# Interface mutations in a minibinder against a SnoaL-like protein

The surface covered by the binder was a largely hydrophobic pocket in a SnoaL-like domain-containing protein from Gammaproteobacteria. Strands bearing aromatic and aliphatic side chains formed much of its lining, with helices along one side and charged loops at the edge. The 64-residue minibinder met this surface with two helices and a C-terminal loop.

Target sequence: MKYRYLNACDEKQPEVVTNCFISGEVDINFGHIGQFNRREDFVAVFKDLGCHDHIVDMHHAQNPVFLELTNNTAKTKINLRFQSINTKDKLHVQLGGYYLDEFEKQRDGQWLISKSAFIINSVSMSDFSGEYSKVVYSGNCMPD

Starting binder: HKLTQAERVRRAMRRMARRVKRLWRKVRESGDDEELREELAEAMLELAAAIERFGSGVDLDFDD

In the starting complex, E52 on binder helix 2 hydrogen-bonded to target H59 and Y99, while binder F54 lay among target F30, I33, F36, F42, V45 and L49. All structures were computer models, and the effects on binding were predicted from them rather than measured. Each step was compared with the parent sequence, the best design up to that point.

## Step 1: V9P/A48I/E52M

Variant V9P/A48I/E52M showed a loss in predicted affinity and was discarded. It could not be placed reliably on the target. Methionine could not reproduce the side-chain hydrogen bonds of binder E52 to target H59 and Y99, and proline may have distorted helix 1 where V9 had touched target I33 and V45, but neither effect was isolated.

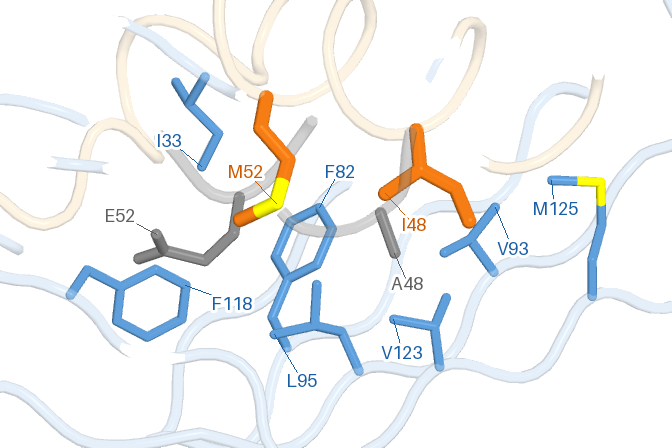
Binder E52M and A48I near target F82, L95, F118 and V123, with old side chains in gray, new ones in orange and target residues in blue. Here and below, any dashes link polar atoms that lie close in one sampled model; the description keeps to bonds found in a majority of the models.

## Step 2: R28Q/V58R/D63T

The affinity prediction for R28Q/V58R/D63T was about level with the parent sequence, which was retained. All three original residues had only grazed the target, which may explain the indifference, although the variant's own binding geometry was uncertain.

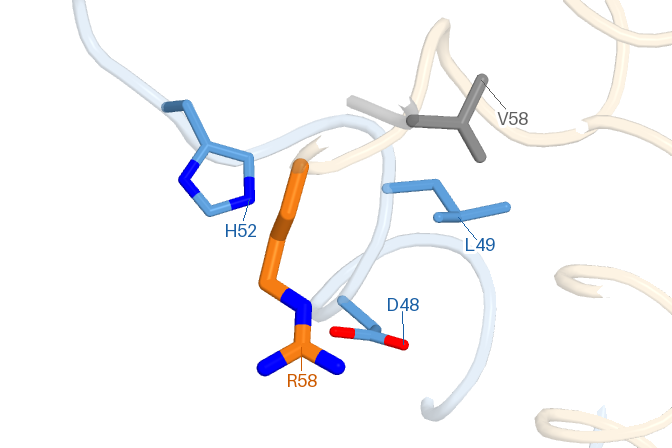
Binder V58R, overlaid on the parent's pose, with target D48, L49 and H52.

## Step 3: E52W/S56L/F62N

The model suggested that E52W/S56L/F62N left affinity lower than before, and the variant was dropped. No dependable pose emerged. Tryptophan may have crowded the site of binder E52, leucine lacked the hydroxyl that S56 had offered target N86, and asparagine was a poor substitute for F62 against target L91. Any of these could have contributed.

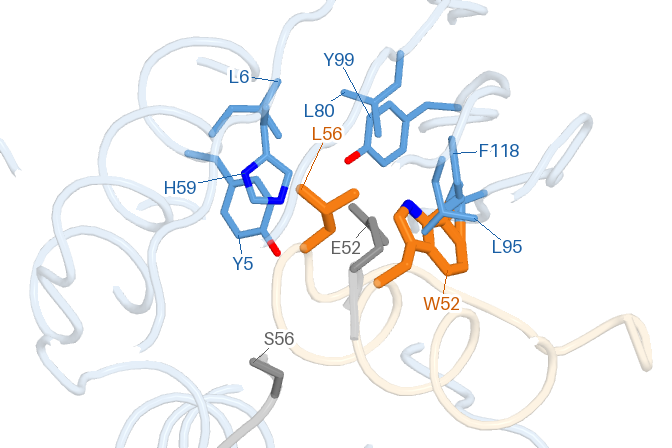
Binder E52W and S56L, with target H59, L80, L95, Y99 and F118.

## Step 4: M44V/G55V/V58K

Our calculations indicated that M44V/G55V/V58K disfavored complex formation, so the starting design remained the parent. The new contacts could not be assigned. Valine may have been too short to replace binder M44 against target M125, or too restrictive to replace G55 beside target L49 and G50.

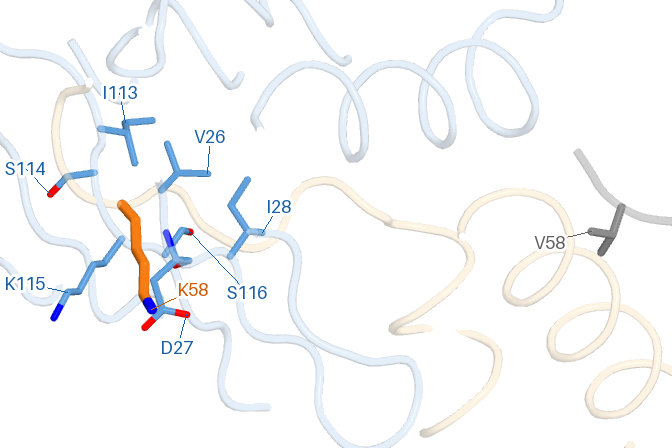
Binder V58K, superimposed on the parent's pose, with target V26, I28, K115 and S116.

## Step 5: Q5P/L47F/L60I

Variant Q5P/L47F/L60I showed a gain in predicted affinity and became the parent sequence. Binder P5 rested on target D41, replacing the glutamine's contacts with Q35 and F36. The larger F47 reached target L91 as well as M125, and I60 kept the backbone hydrogen bond to target D89. Elsewhere, binder D59 gained a salt bridge to target K88, while E52 lost its hydrogen bonds to target H59. Broader packing and a reseated loop may have outweighed that loss.

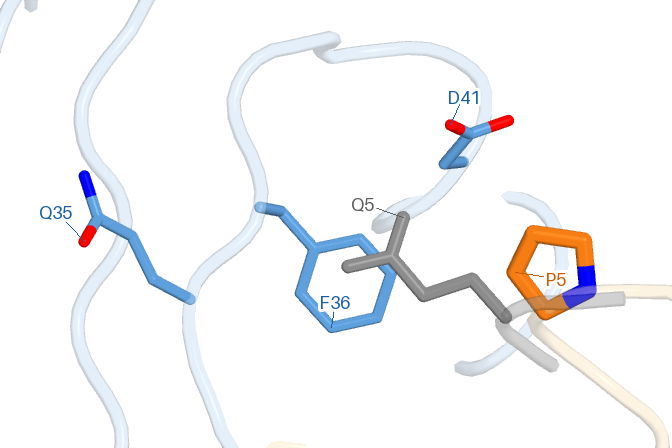
Binder Q5P beside target Q35, F36 and D41.

## Step 6: A41T/A48S/A49G

For A41T/A48S/A49G, computed affinity did not depart appreciably from the parent sequence, which stayed in place. Binder T41 lost the alanine's contact with target V136, S48 still met target V123, and position 49 remained only marginally engaged. These small residues appeared to carry little of the interface.

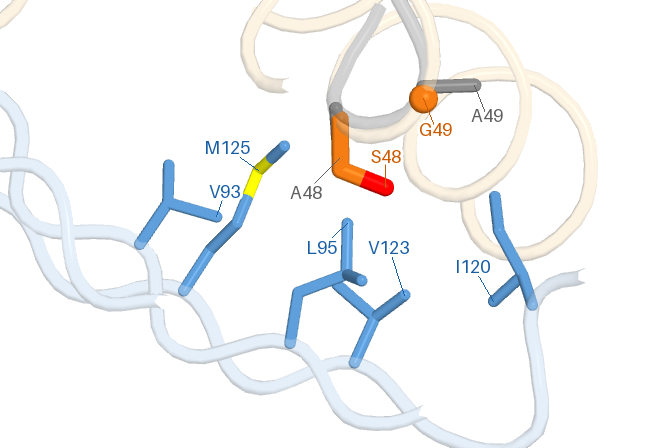
Binder A48S and A49G near target V93, L95, I120 and V123.

## Step 7: G55T/I60E

The model put the affinity of G55T/I60E far lower than before, and the pair was rejected. With no credible pose, the cause could only be inferred. Threonine, like valine earlier, put a β-branched residue at the glycine following helix 2. Glutamate at binder position 60 also risked repulsion from target D89.

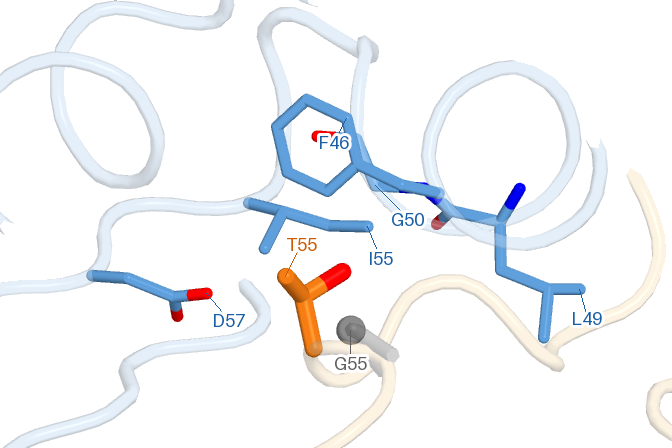
Binder G55T among target F46, L49, G50, I55 and D57.

## Step 8: R10E/F54W

By our calculations, R10E/F54W disfavored association, and it was not kept. Reversing the charge of binder R10 removed its salt bridge to target D48 and its packing against L49. Binder W54 preserved most of the phenylalanine's contacts but lost target I33. The broken charge pair was a plausible cause, though the larger ring may have shared the blame.

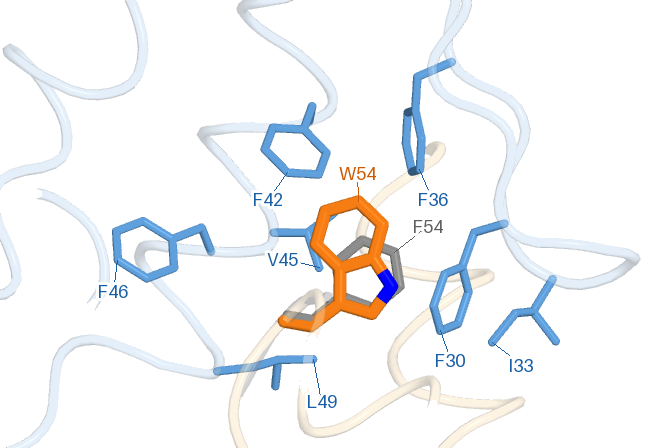
Binder F54W with target F30, I33, F36, F42, V45 and L49.

## Step 9: A48L

Variant A48L showed essentially no change in predicted affinity and was not carried forward. Leucine added target V93 and L95 to the existing V123 contact, while binder W24 exchanged target L91 and D127 for K134. Filling more of this hydrophobic space apparently brought no net benefit.

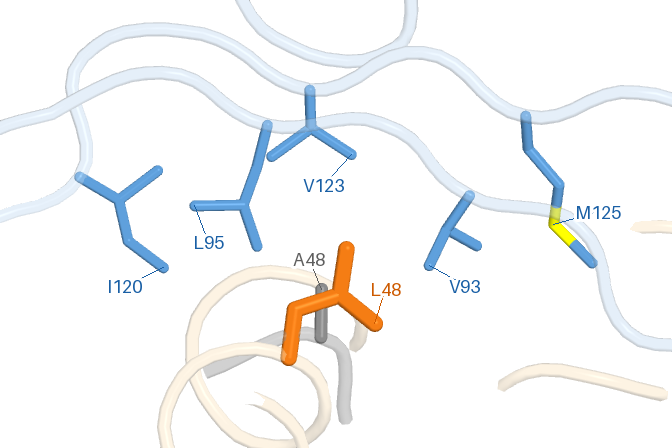
Binder A48L facing target V93, L95, I120, V123 and M125.

## Step 10: E46R/F47L

The affinity estimate for E46R/F47L roughly matched the parent sequence, which was again retained. Binder R46 touched target H32 without the glutamate's hydrogen bond, and L47 kept target M125 but lost L91. Binder E52 recovered its hydrogen bonds to target H59, possibly offsetting those losses.

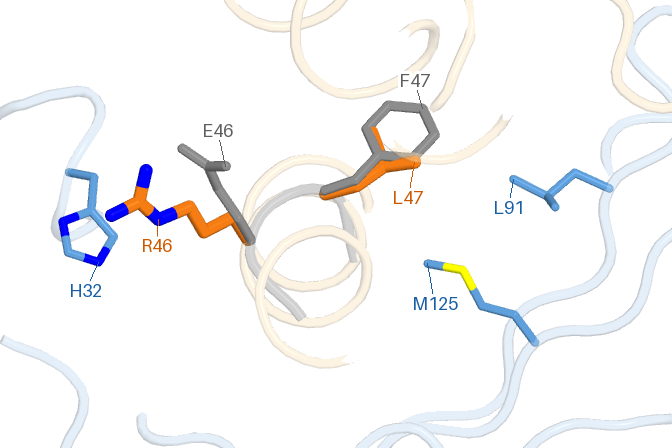
Binder F47L and E46R with target H32, L91 and M125.

## Step 11: A12I

The model suggested that A12I left affinity higher than before, and the mutation was adopted. Alanine had made no lasting contact, whereas isoleucine reached target I33. Since no other contact changed, the gain probably came from covering more of this hydrophobic loop residue.

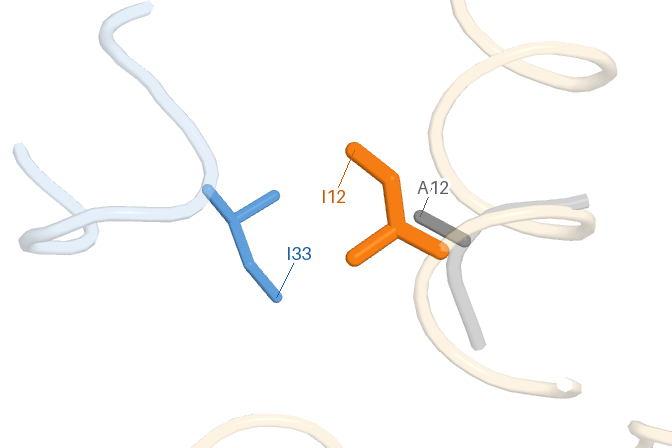
Binder A12I next to target I33.

## Step 12: A6P/L45M

Our calculations indicated that A6P/L45M favored complex formation, and both mutations entered the parent sequence. Binder P6 met target A44 and D48 in addition to V45, and it lay near the start of helix 1, where proline is usually tolerated. M45 only brushed target I120, against which leucine had packed. The contacts thus pointed toward the proline, although it was not tested alone.

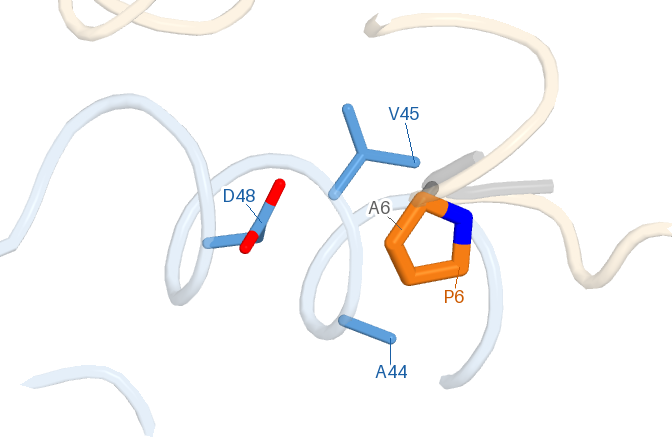
Binder A6P against target A44, V45 and D48.

## Step 13: R53Q/F62L

Variant R53Q/F62L registered a loss in predicted affinity and was set aside. Binder Q53 retained target F30 but gave up I28, F42 and the hydrogen bond to S116. L62 still touched target L91 but lost the backbone hydrogen bond to D89. A loosened loop or an unpaired amide among aromatic residues could each have been costly.

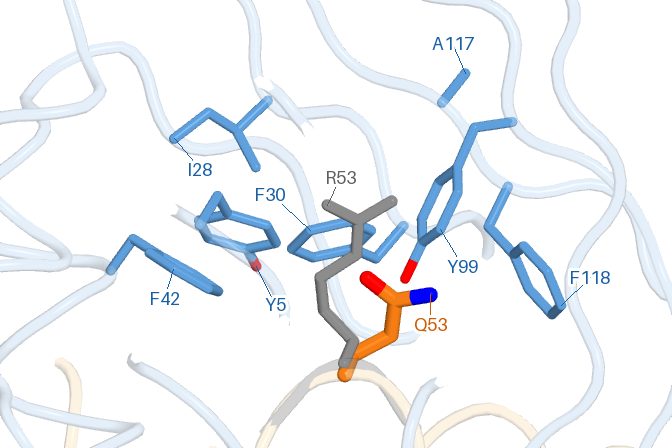
Binder R53Q with target I28, F30, F42, Y99 and F118.

## Step 14: A48G/R53V/D63N

The affinity prediction for A48G/R53V/D63N was an improvement over the parent sequence, which it replaced. Binder V53 also gave up the bond to target S116, but set a nonpolar side chain against F30 and F118. N63 removed a negative charge near target D127 and hydrogen-bonded to the backbone of F128 and S129. G48 lost target V123, which binder M44 picked up. Both hydrophobic fit and relief of repulsion may have helped.

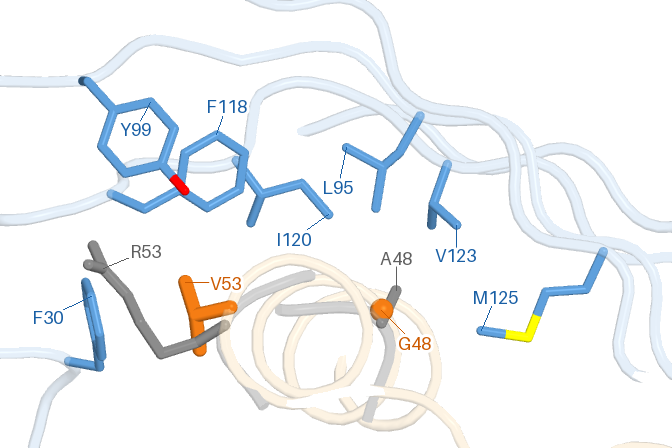
Binder R53V and A48G with target F30, L95, F118, I120 and V123.

## Step 15: A41L/I60V/F62L

According to the model, A41L/I60V/F62L left affinity lower than before, so the parent stood. Binder L41 lost target V136, while V60 kept its backbone bond to target D89. L62 again lacked its own backbone bond to D89, suggesting that phenylalanine helped seat the loop, although F62L never appeared alone.

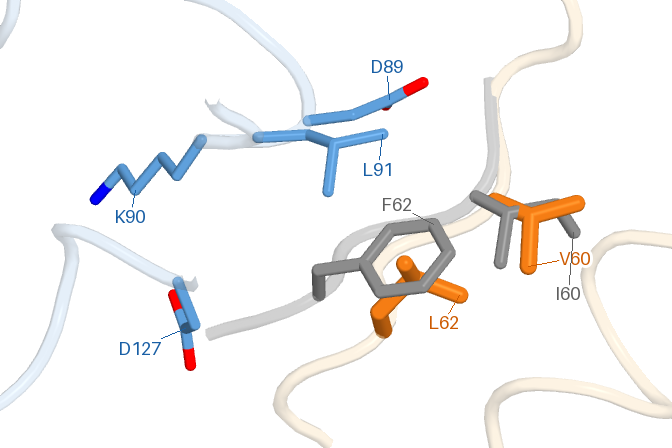
Binder F62L and I60V near target D89, K90, L91 and D127.

## Step 16: I60L

The reversion I60L was calculated to disfavor complex formation, and isoleucine was retained. Leucine kept the backbone bond to target D89 and even added packing there, so local contacts did not explain the result. Farther away, binder W24 and R28 lost target Y132, and R10 lost its hydrogen bond to the backbone of target D48, hinting at a shift in the binder's seating.

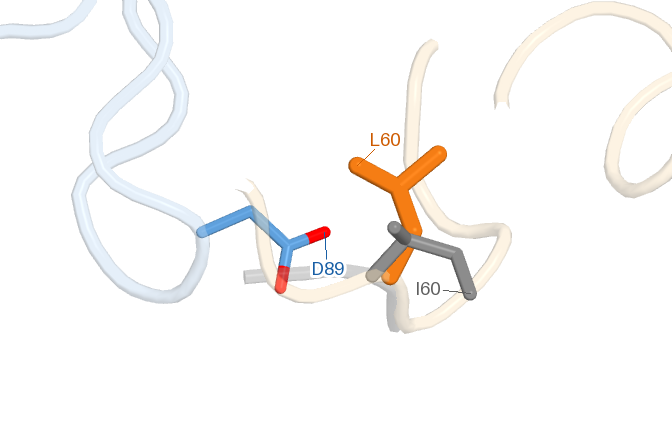
Binder I60L beside target D89.

## Step 17: A41M/M45Q/E52I

Variant A41M/M45Q/E52I showed a large loss in predicted affinity and was rejected. Its position on the target was unresolved. In the parent, binder M45 had by now settled against target I120 through V123, V136 and S138, a patch probably less suited to glutamine. Isoleucine could not supply the side-chain hydrogen bonds of E52 to target H59 and Y99.

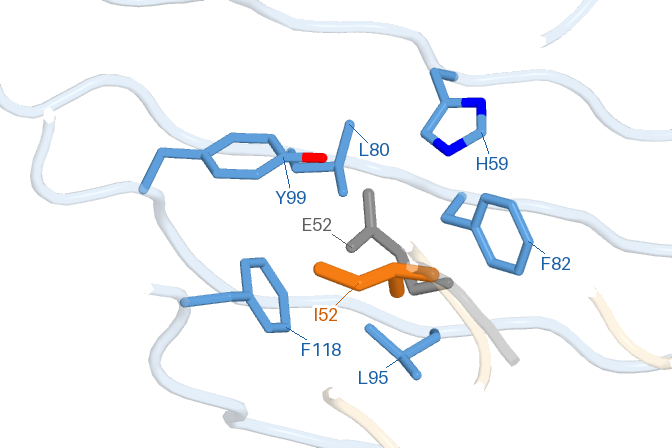
Binder E52I among target H59, L80, F82, L95, Y99 and F118.

## Step 18: A49I/V53L/I60T

For A49I/V53L/I60T, computed affinity declined steeply from the parent sequence, which was kept. Binder I49 still met target F118 and I120, and T60 still bonded to target D89, but L53 lost target F118. Outlying contacts with target Y132 and K134 also disappeared. Enlarging two neighbors on helix 2 may have displaced it, though the contacts did not fully explain the size of the decline.

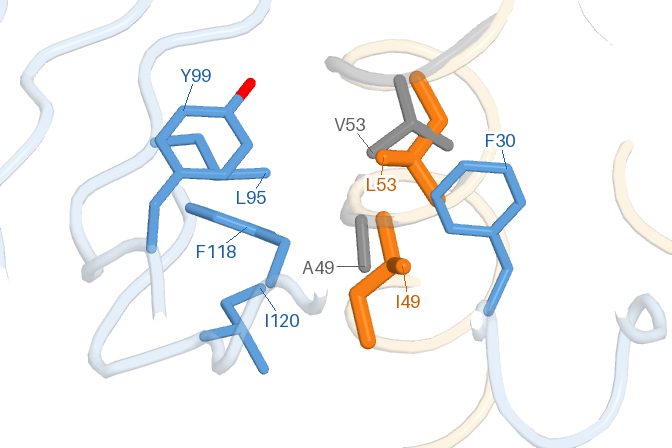
Binder V53L and A49I with target F30, L95, Y99, F118 and I120.

## The combined mutations: Q5P/A6P/A12I/L45M/L47F/A48G/R53V/L60I/D63N

The best design overall arose in step 14. Its interface was modelled with confidence, and it was predicted to bind far better than the starting design.

Final binder: HKLTPPERVRRIMRRMARRVKRLWRKVRESGDDEELREELAEAMMEFGAAIEVFGSGVDIDFND

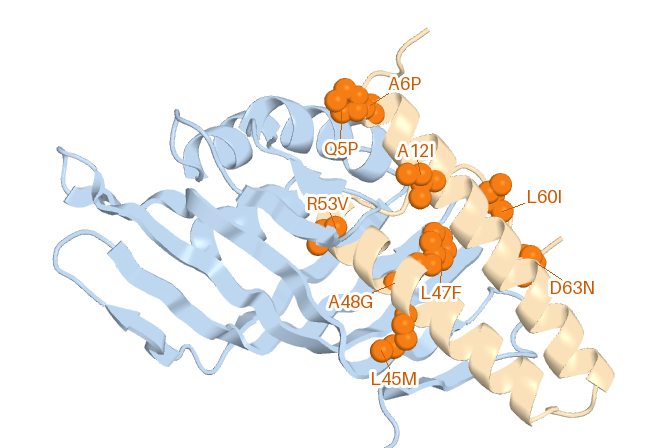
The whole final complex, with the target in pale blue, the binder in pale orange and side chains that differ from the start as orange spheres.

On helix 2, the predictions favored glutamate at binder position 52, paired with target H59 and Y99, and phenylalanine at 54, in the hydrophobic cluster around target F30 and F42. The best design supported these with compact A49 and V53 against target F118, and with M44, M45 and F47 on the target strands. Position 48 tolerated several sizes without rewarding bulk.

On helix 1, they favored isoleucine at 12 against target I33 and arginine at 10 opposite target D48, and they accommodated prolines at 5 and 6. In the binder loop, the preferred combination was G55, S56 bonded to target N86, isoleucine rather than leucine at 60, F62 on target L91 and neutral N63 near target D127.

The changes to avoid, on predicted affinity, were replacement of binder E52, β-branching at 55, joint enlargement of 49 and 53, loss of the ring at 62, and acidic residues facing target D48 or D89. Each was tested only alongside other mutations, so these cautions were less certain than the preferences for isoleucine at 12 and 60.